# Designing a minibinder against a Myxococcota DUF86 protein

The target is a DUF86 domain-containing protein from Myxococcota, or possibly one domain of it: MVDSHLVEQRLASIRDRLARIDATLPPDRRAFLADRTIQEVVAFNLFLAFQEALDLAAHLIADAGWELPTTAREHFEVLERHAVLSPHVARSMAGCAGLRNLIAHTYGSVDLARLHDELPLGRDALLAFSAEIAAASGPTR

The starting design is a 72-residue minibinder: MSEELRQFYKSPENIREFLARMSKLHGDDPEAILSSAKAVIEILFPGDSPEDKAGSKQFSDIAQETADALRQ

Modelled complex:
Amino acid sequence: MVDSHLVEQRLASIRDRLARIDATLPPDRRAFLADRTIQEVVAFNLFLAFQEALDLAAHLIADAGWELPTTAREHFEVLERHAVLSPHVARSMAGCAGLRNLIAHTYGSVDLARLHDELPLGRDALLAFSAEIAAASGPTR
Amino acid sequence: MSEELRQFYKSPENIREFLARMSKLHGDDPEAILSSAKAVIEILFPGDSPEDKAGSKQFSDIAQETADALRQ
């Protein structure tokens, strides 16, 4: 049985991370590239938001007794197969697994211009994931 | 929110497919359809910009249409 309070709590955490990125992100690329503190806050919060989404996906799959995923990508594919996620959102989240791994492995060598340019895609995937999980989980009362 | 995701959730066909999926998931409950739409709107179309208002209204209208059909 899915615990709607757990889901709500996890989704709120993802939204808090994305809000922190939004509050920190400067309006232009040059300002982002010039400030290491901004770069670290954005990268770290994006990584943690994706990790929260992955952990939530894992909890939902386990609670439902569905196919046990072996990769980050597979978590979102299982949710798609069981109608929790649309194909578009599942593909977007699976694509973000590579970005999360890049941040985790190469924190000092991340292509920061690429991070800035690709941030909207990652942010949008996390928002769409959150919306569809919230819809699939039902009311939070 | 990127323009690609906004356009995906602004397509009437995609909205209807999403709501049909939610209907099946929630046992054809009309109130669950309205709750599903509210969840999407609150997260994806939360602002007062013309684009958010248009997306919110379109999603709401199709959700009401879907819920009404389930009640019949």

The site covers two largely helical stretches of the target, His82 to Val89 and Arg123 to Pro139. Several alanines lie among its polar and charged residues, and the binder meets it mainly with its first three helices. Below, residues numbered up to 72 are the binder's, and higher numbers are the target's.

All structures and changes in binding here are computer predictions, with nothing measured at the bench. Each candidate is built on and compared with the working design, meaning the best one so far.

## 1. S2F/R21K/A39K

Binder Ser2 hydrogen-bonds to target Asp124, and Ala39 rests on Ala134 and Ala135. Arg21 forms a salt bridge with Glu132, hydrogen-bonds to the backbone of Ala83 and Val84, and lies against Ala83 and Ser86.

On this prediction, the three mutations would make binding much weaker. No reliable complex emerges. Losing the serine hydroxyl, changing the arginine or placing a long, charged lysine against alanines could each be responsible.

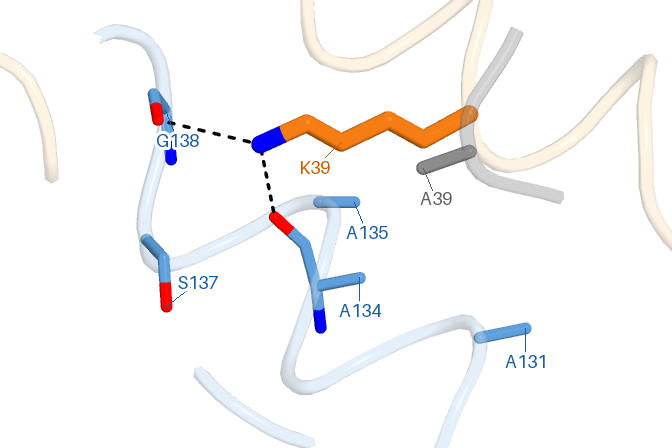
A39K near target Ala131, Ala134 and Ala135, with the old side chain gray, the new one orange and target residues blue. Here and below, any dashes link polar atoms that lie close in one sampled model; the text counts only contacts that most of the models share.

## 2. S2H/F8L

Ser2 hydrogen-bonds to target Asp124, while Phe8 in helix 1 leans on His88.

The computed verdict is sharply reduced binding, with the binder's placement uncertain. Histidine may not match serine's short reach to the carboxylate, and leucine offers His88 no aromatic face.

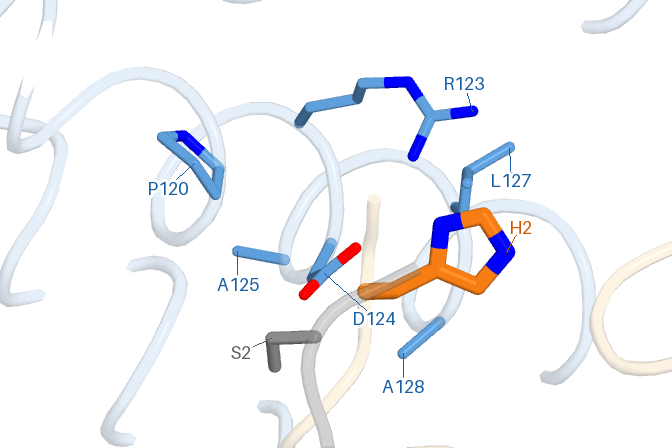
S2H overlaid on the earlier pose, near target Arg123, Asp124 and Leu127.

## 3. L5Y/F18H/S36N

Leu5 contacts target Asp124 and Ala128, and Phe18 covers Glu132 and Ala135. Ser36 touches Ala135 and hydrogen-bonds to its backbone.

What these mutations do, in the model, is greatly reduce binding. The pose is too uncertain to read. All three add polar character or bulk beside target alanines, which probably suit close nonpolar packing better.

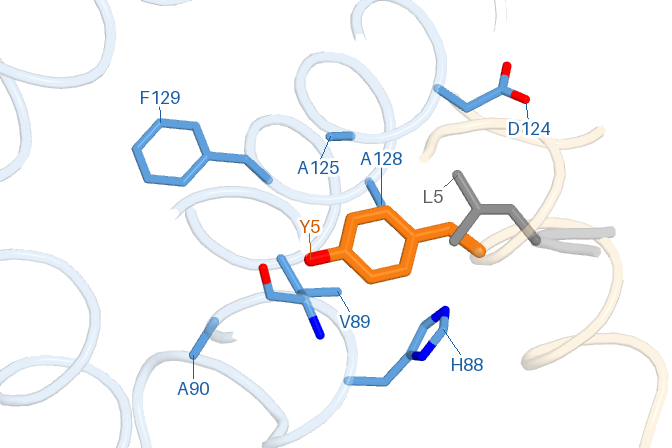
L5Y overlaid on the earlier pose, near target His88, Asp124 and Ala128.

## 4. R21W/H26I

Arg21 links target Glu132 with the backbone of Ala83 and Val84. His26, also in helix 2, hydrogen-bonds to the Ala135 backbone and touches Ala136.

This pair would make predicted binding far weaker, and it yields no dependable pose. Tryptophan cannot form a salt bridge and isoleucine's side chain cannot hydrogen-bond, so two polar anchors are probably lost together.

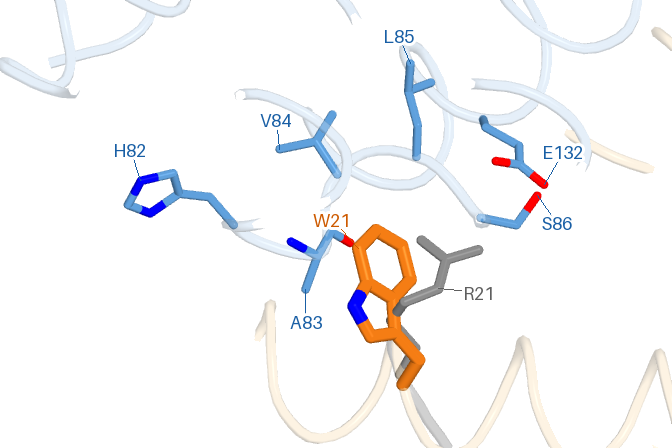
R21W overlaid on the earlier pose, near target Ala83, Val84 and Glu132.

## 5. L25V/S36A

Leu25 in helix 2 rests on target Ala136. Ser36 in helix 3 touches Ala135 and hydrogen-bonds to its backbone.

The verdict is improved predicted binding, and this becomes the working design. Val25 reaches both Ala83 and Ala136, while Ala36 stays on Ala135 without the hydrogen bond. Met22 gains Ala136 and Val40 gains Ala131, though Ala39 loses Ala135. Smaller side chains may let the helices settle closer to the target.

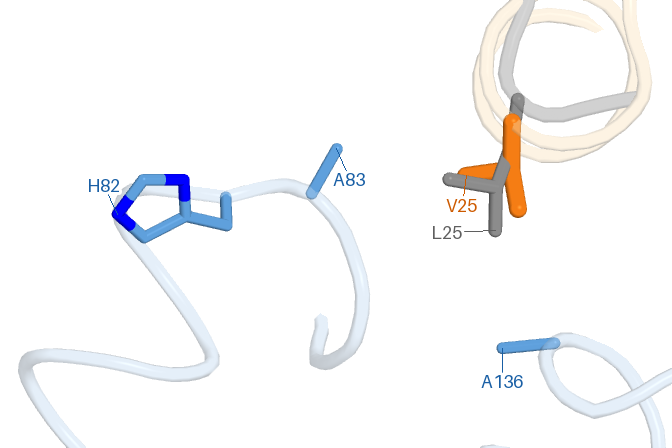
L25V near target His82, Ala83 and Ala136.

## 6. F8Y/L19N

Phe8 lies against target His88. Leu19 in helix 2 has no regular contact with the target.

In the model, this pair cuts binding severely and leaves the complex poorly defined. Tyrosine keeps the ring and position 19 is off the interface, so the contacts do not explain the loss.

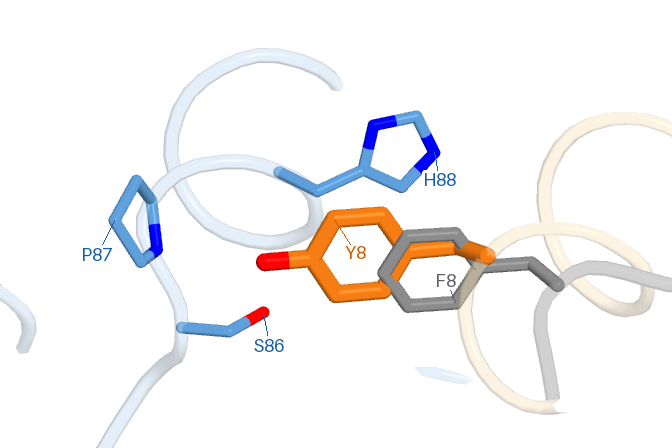
F8Y near target Ser86, Pro87 and His88.

## 7. I43L/L44A

In helix 3, Ile43 sits on target Ser130 and Ala131, and Leu44 on Leu127 and Ala131.

On this prediction, the changes would weaken binding greatly. No trustworthy pose results. Alanine removes most of a hydrophobic side chain and leucine reshapes its neighbor, which may spoil the fit around Ala131.

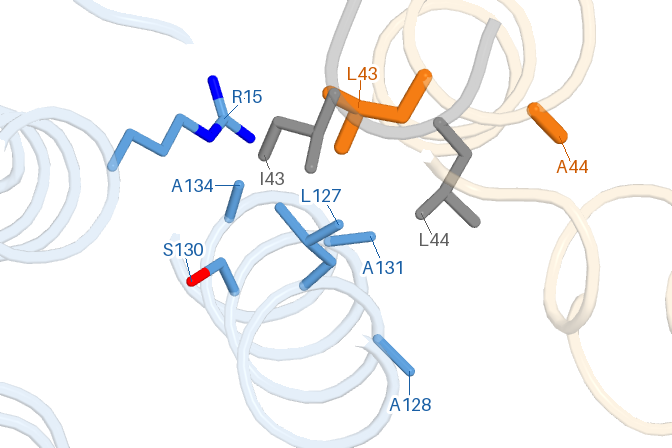
I43L/L44A near target Leu127, Ser130 and Ala131.

## 8. F8Y/K10A

Phe8 contacts target His88, while Lys10, also in helix 1, makes no lasting target contact.

The computed verdict is stronger binding, and both mutations join the working design. Tyr8 keeps the His88 contact and Ala10 stays clear of the target. Alanine may steady the helix, but the contacts show no cause. Evidently Tyr8 alone does not account for candidate 6.

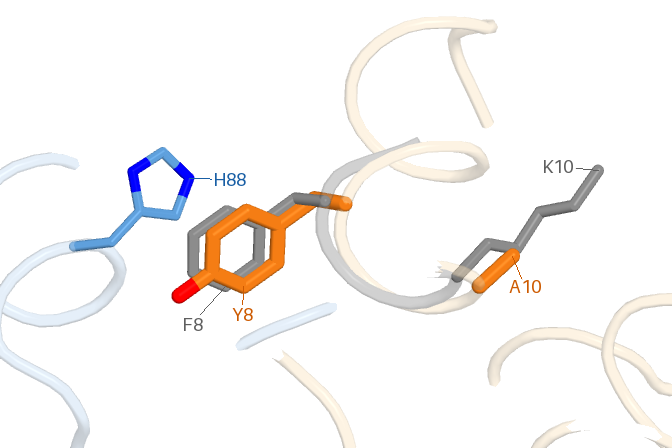
F8Y/K10A with target His88.

## 9. S23E/D28G

Neither Ser23 in helix 2 nor Asp28 in the following loop consistently touches the target.

What the pair does, basically, is leave predicted binding as it was, so it is not kept. Both new residues remain off the interface, which may explain the tolerance. Val40 loses its contact with target Ala131 at no evident cost.

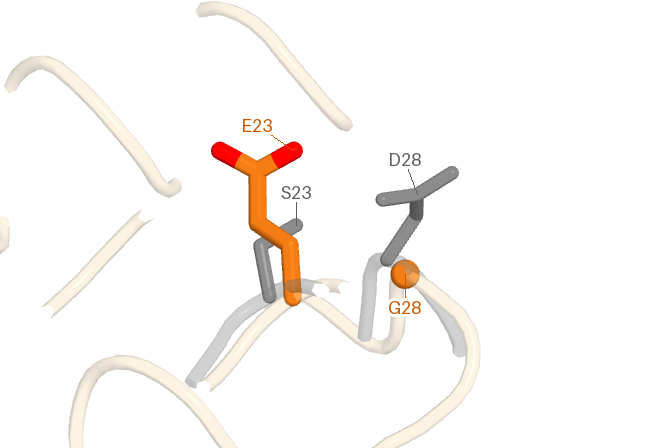
S23E/D28G, with no target residue close enough to be drawn.

## 10. M1Q/I33V

Met1 only grazes target Arg123, Asp124 and Leu127. Ile33 in helix 3 has no stable target contact.

These mutations would make modelled binding much weaker. Gln1 brushes only Asp124, Val33 stays off the target, and Leu5 picks up Ala128 as Tyr9 loses it. Such small shifts hardly explain so large a drop.

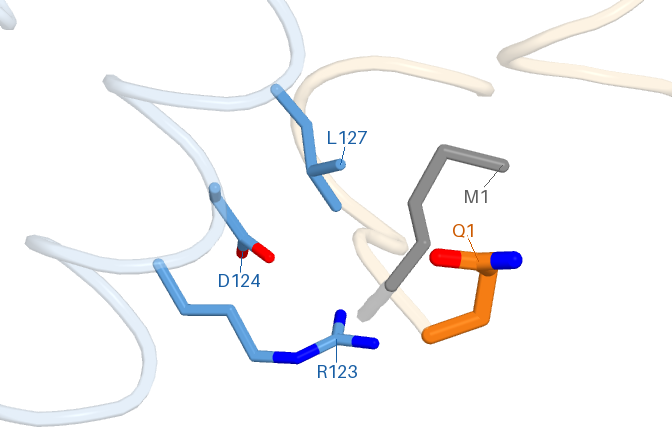
M1Q near target Arg123, Asp124 and Leu127.

## 11. R21I/S35I/A39E

Arg21 pairs with target Glu132, hydrogen-bonds to the Ala83 backbone and touches Ala83 and Ser86. Ser35 skims Pro139, and Ala39 rests on Ala134.

The predicted verdict is heavily reduced binding, without a credible pose. Ile21 cannot make arginine's polar interactions, and Glu39 brings bulk and charge to a nonpolar spot. Either could contribute.

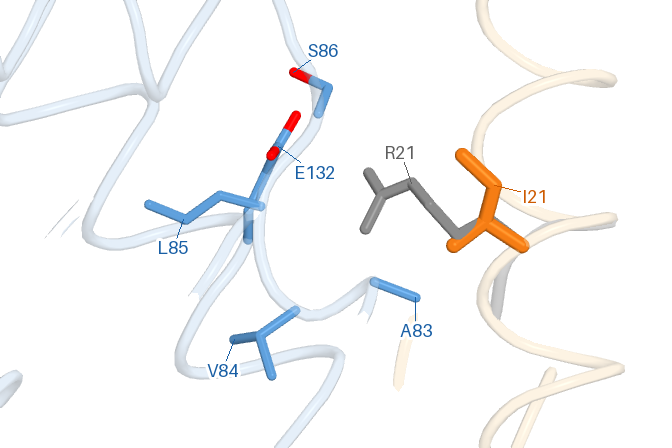
R21I overlaid on the earlier pose, near target Ala83, Ser86 and Glu132.

## 12. Y8F/G27K

Tyr8 leans on target His88. Gly27, in the loop after helix 2, makes no regular target contact.

In the model, this pair leaves binding about where it was, and the working design stands. Phe8 still contacts His88 and Lys27 stays off the target. The ring at position 8 therefore seems to matter more than its hydroxyl.

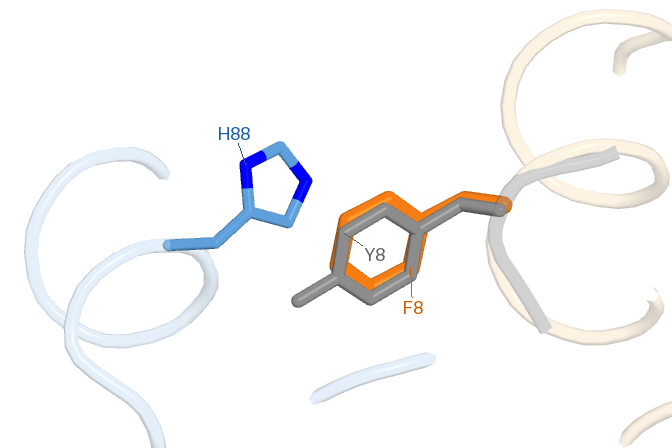
Y8F beside target His88.

## 13. L19N/L44I/S56A

Leu44 contacts target Leu127 and Ala131. Leu19 and Ser56, the latter in helix 4, are off the interface.

On this prediction, the trio would make binding stronger, and all three are carried forward. Ile44 keeps only Ala131, and Asn19 and Ala56 make no steady target contact. Met1 gains Leu127, Tyr9 adds packing against Glu132 and Arg21 gains Leu85, while Phe18 loses Glu132.

A subtle reseating of the helices may be the cause, though no single mutation can be credited. Both mutations from candidate 6 are now present, so their effect appears to depend on the surrounding sequence.

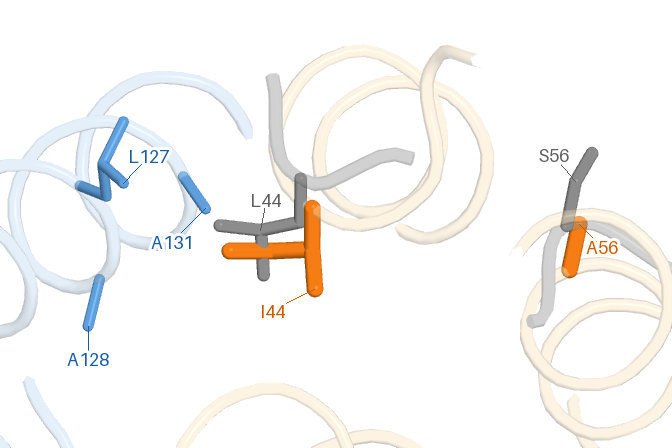
L44I/S56A with target Leu127, Ala128 and Ala131.

## 14. V25I/S60A/I62L

Val25 spans target Ala83 and Ala136. Ser60 and Ile62 in helix 4 do not regularly reach the target.

The computed verdict is essentially unchanged binding, so none is adopted. Ile25 touches Ala83 and Val84, and the helix 4 positions stay uninvolved. Ile43 gains Leu127, while Arg21 loses Leu85, Met22 loses Ala136 and Lys24 loses Ala83. Position 25 seems to accept either branched side chain.

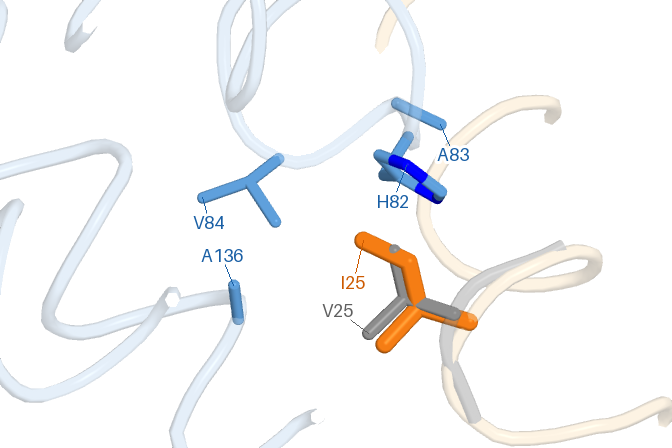
V25I near target Ala83, Val84 and Ala136.

## 15. A39I/I44V

Ala39 sits on target Ala134 and Ala135, and Ile44 on Ala131.

What this pair does to predicted binding is reduce it sharply. Ile39 keeps both alanine contacts, but Val44 no longer holds the target, Val40 loses Ala131 and Ile43 loses Ser130. Extra bulk at 39 may prop helix 3 away, while valine at 44 may be too short.

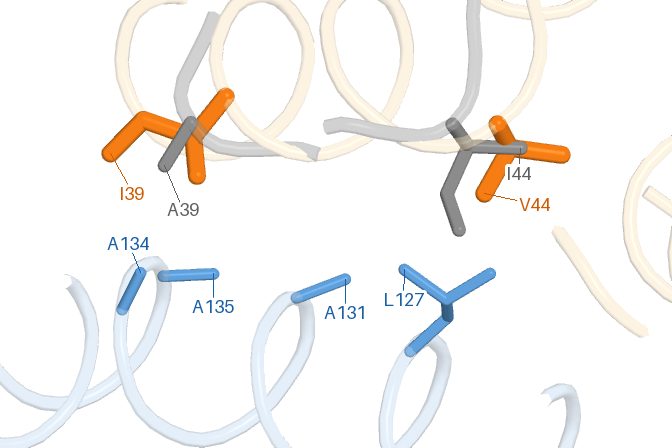
A39I/I44V near target Ala131, Ala134 and Ala135.

## 16. E17M/R21K

Glu17 lightly touches target Ser86 and Pro87. Arg21 bridges to Glu132, hydrogen-bonds to the Ala83 and Val84 backbone, and lies along Ala83, Leu85 and Ser86.

The two would make computed binding far weaker. Yet Lys21 retains all those interactions, while Met17 has no steady contact. Phe18 replaces Tyr9 in packing against Glu132, and Ile43 gains Leu127. Arginine's broad guanidinium group may hold this site better, but the contacts leave the drop unexplained, and E17M could be responsible.

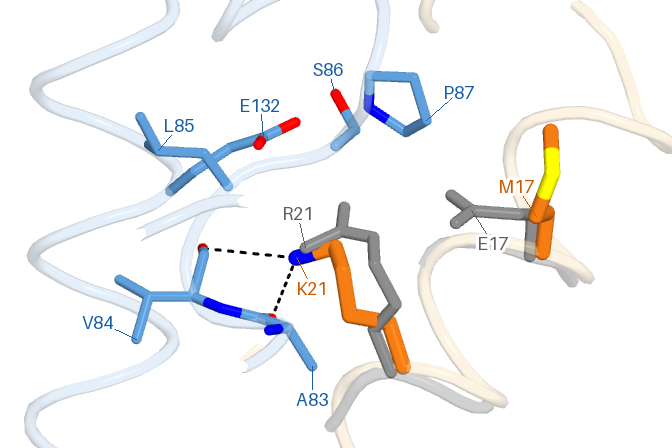
E17M/R21K near target Ala83, Ser86, Pro87 and Glu132.

## 17. R21H/A39F

Arg21 ties target Glu132 to the stretch from Ala83 to Ser86. Ala39 contacts Ala134 and Ala135.

The modelled verdict is greatly reduced binding. His21 touches only Ser86 and Pro87, without the salt bridge or backbone hydrogen bonds. Phe39 adds Gly138 and Pro139, and Phe18 displaces Tyr9 in packing against Glu132.

As in candidate 15, Val40 loses Ala131 and Ile43 loses Ser130. That repetition suggests a large residue at 39 lifts helix 3, on top of any cost at position 21.

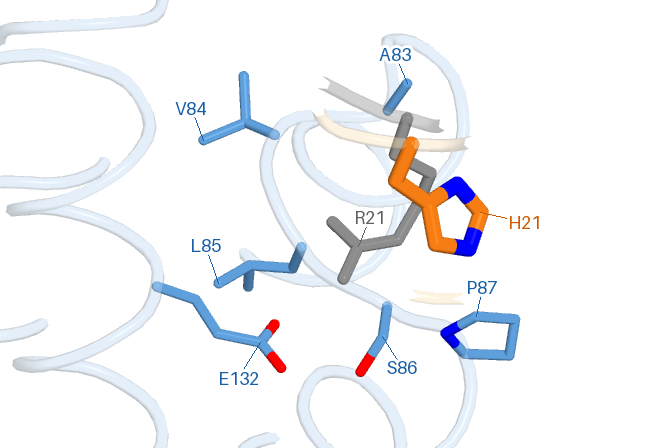
R21H near target Ser86, Pro87 and Glu132.

## 18. E17M/F18Y/I44P

Glu17 grazes target Ser86 and Pro87, Phe18 covers Ala135, and Ile44 rests on Ala131.

These mutations lower predicted binding steeply and leave no convincing pose. Proline may distort the end of helix 3, and Tyr18 may bury a hydroxyl, but neither is separated from E17M.

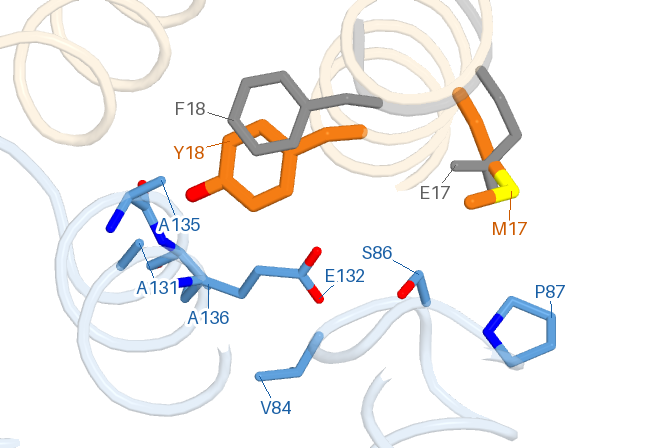
E17M/F18Y overlaid on the earlier pose, near target Ser86, Pro87 and Ala135.

## The final design

The best design overall is candidate 13, which carries F8Y/K10A/L19N/L25V/S36A/L44I/S56A: MSEELRQYYASPENIREFNARMSKVHGDDPEAILSAAKAVIEIIFPGDSPEDKAGAKQFSDIAQETADALRQ

It is predicted to bind far better than the starting design. Its interface is modelled with confidence and includes a hydrogen bond from binder Tyr8 to target Ser86.

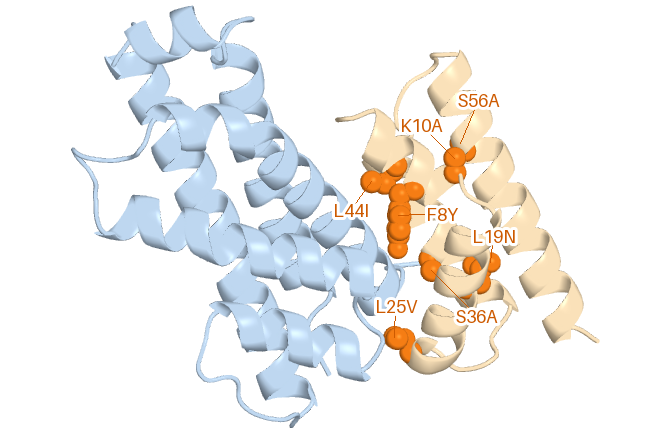
The final complex, with the target pale blue, the binder pale orange and side chains that differ from the start as orange spheres.

## What this target wants

The predictions favor close nonpolar packing over target Ala131, Ala134, Ala135 and Ala136. On the binder, that means alanine at 36 and 39, valine or isoleucine at 25, and hydrophobic Phe18, Met22, Val40, Ile43 and Ile44. Met1 and Leu5 cover target Leu127, and an aromatic ring at 8 meets His88.

Polar anchors border this patch. Binder Ser2 hydrogen-bonds to Asp124, Tyr9 to Glu132, and His26 to the Ala135 backbone. Arg21 engages both Glu132 and the backbone of Ala83 and Val84.

The predictions disfavor replacing Arg21, even with lysine, or swapping Ser2 for a ring. They also disfavor anything larger than alanine at 39, and a short side chain or proline at 44. Every candidate changes several residues, so these are patterns across combinations, and even positions off the interface need checking in context.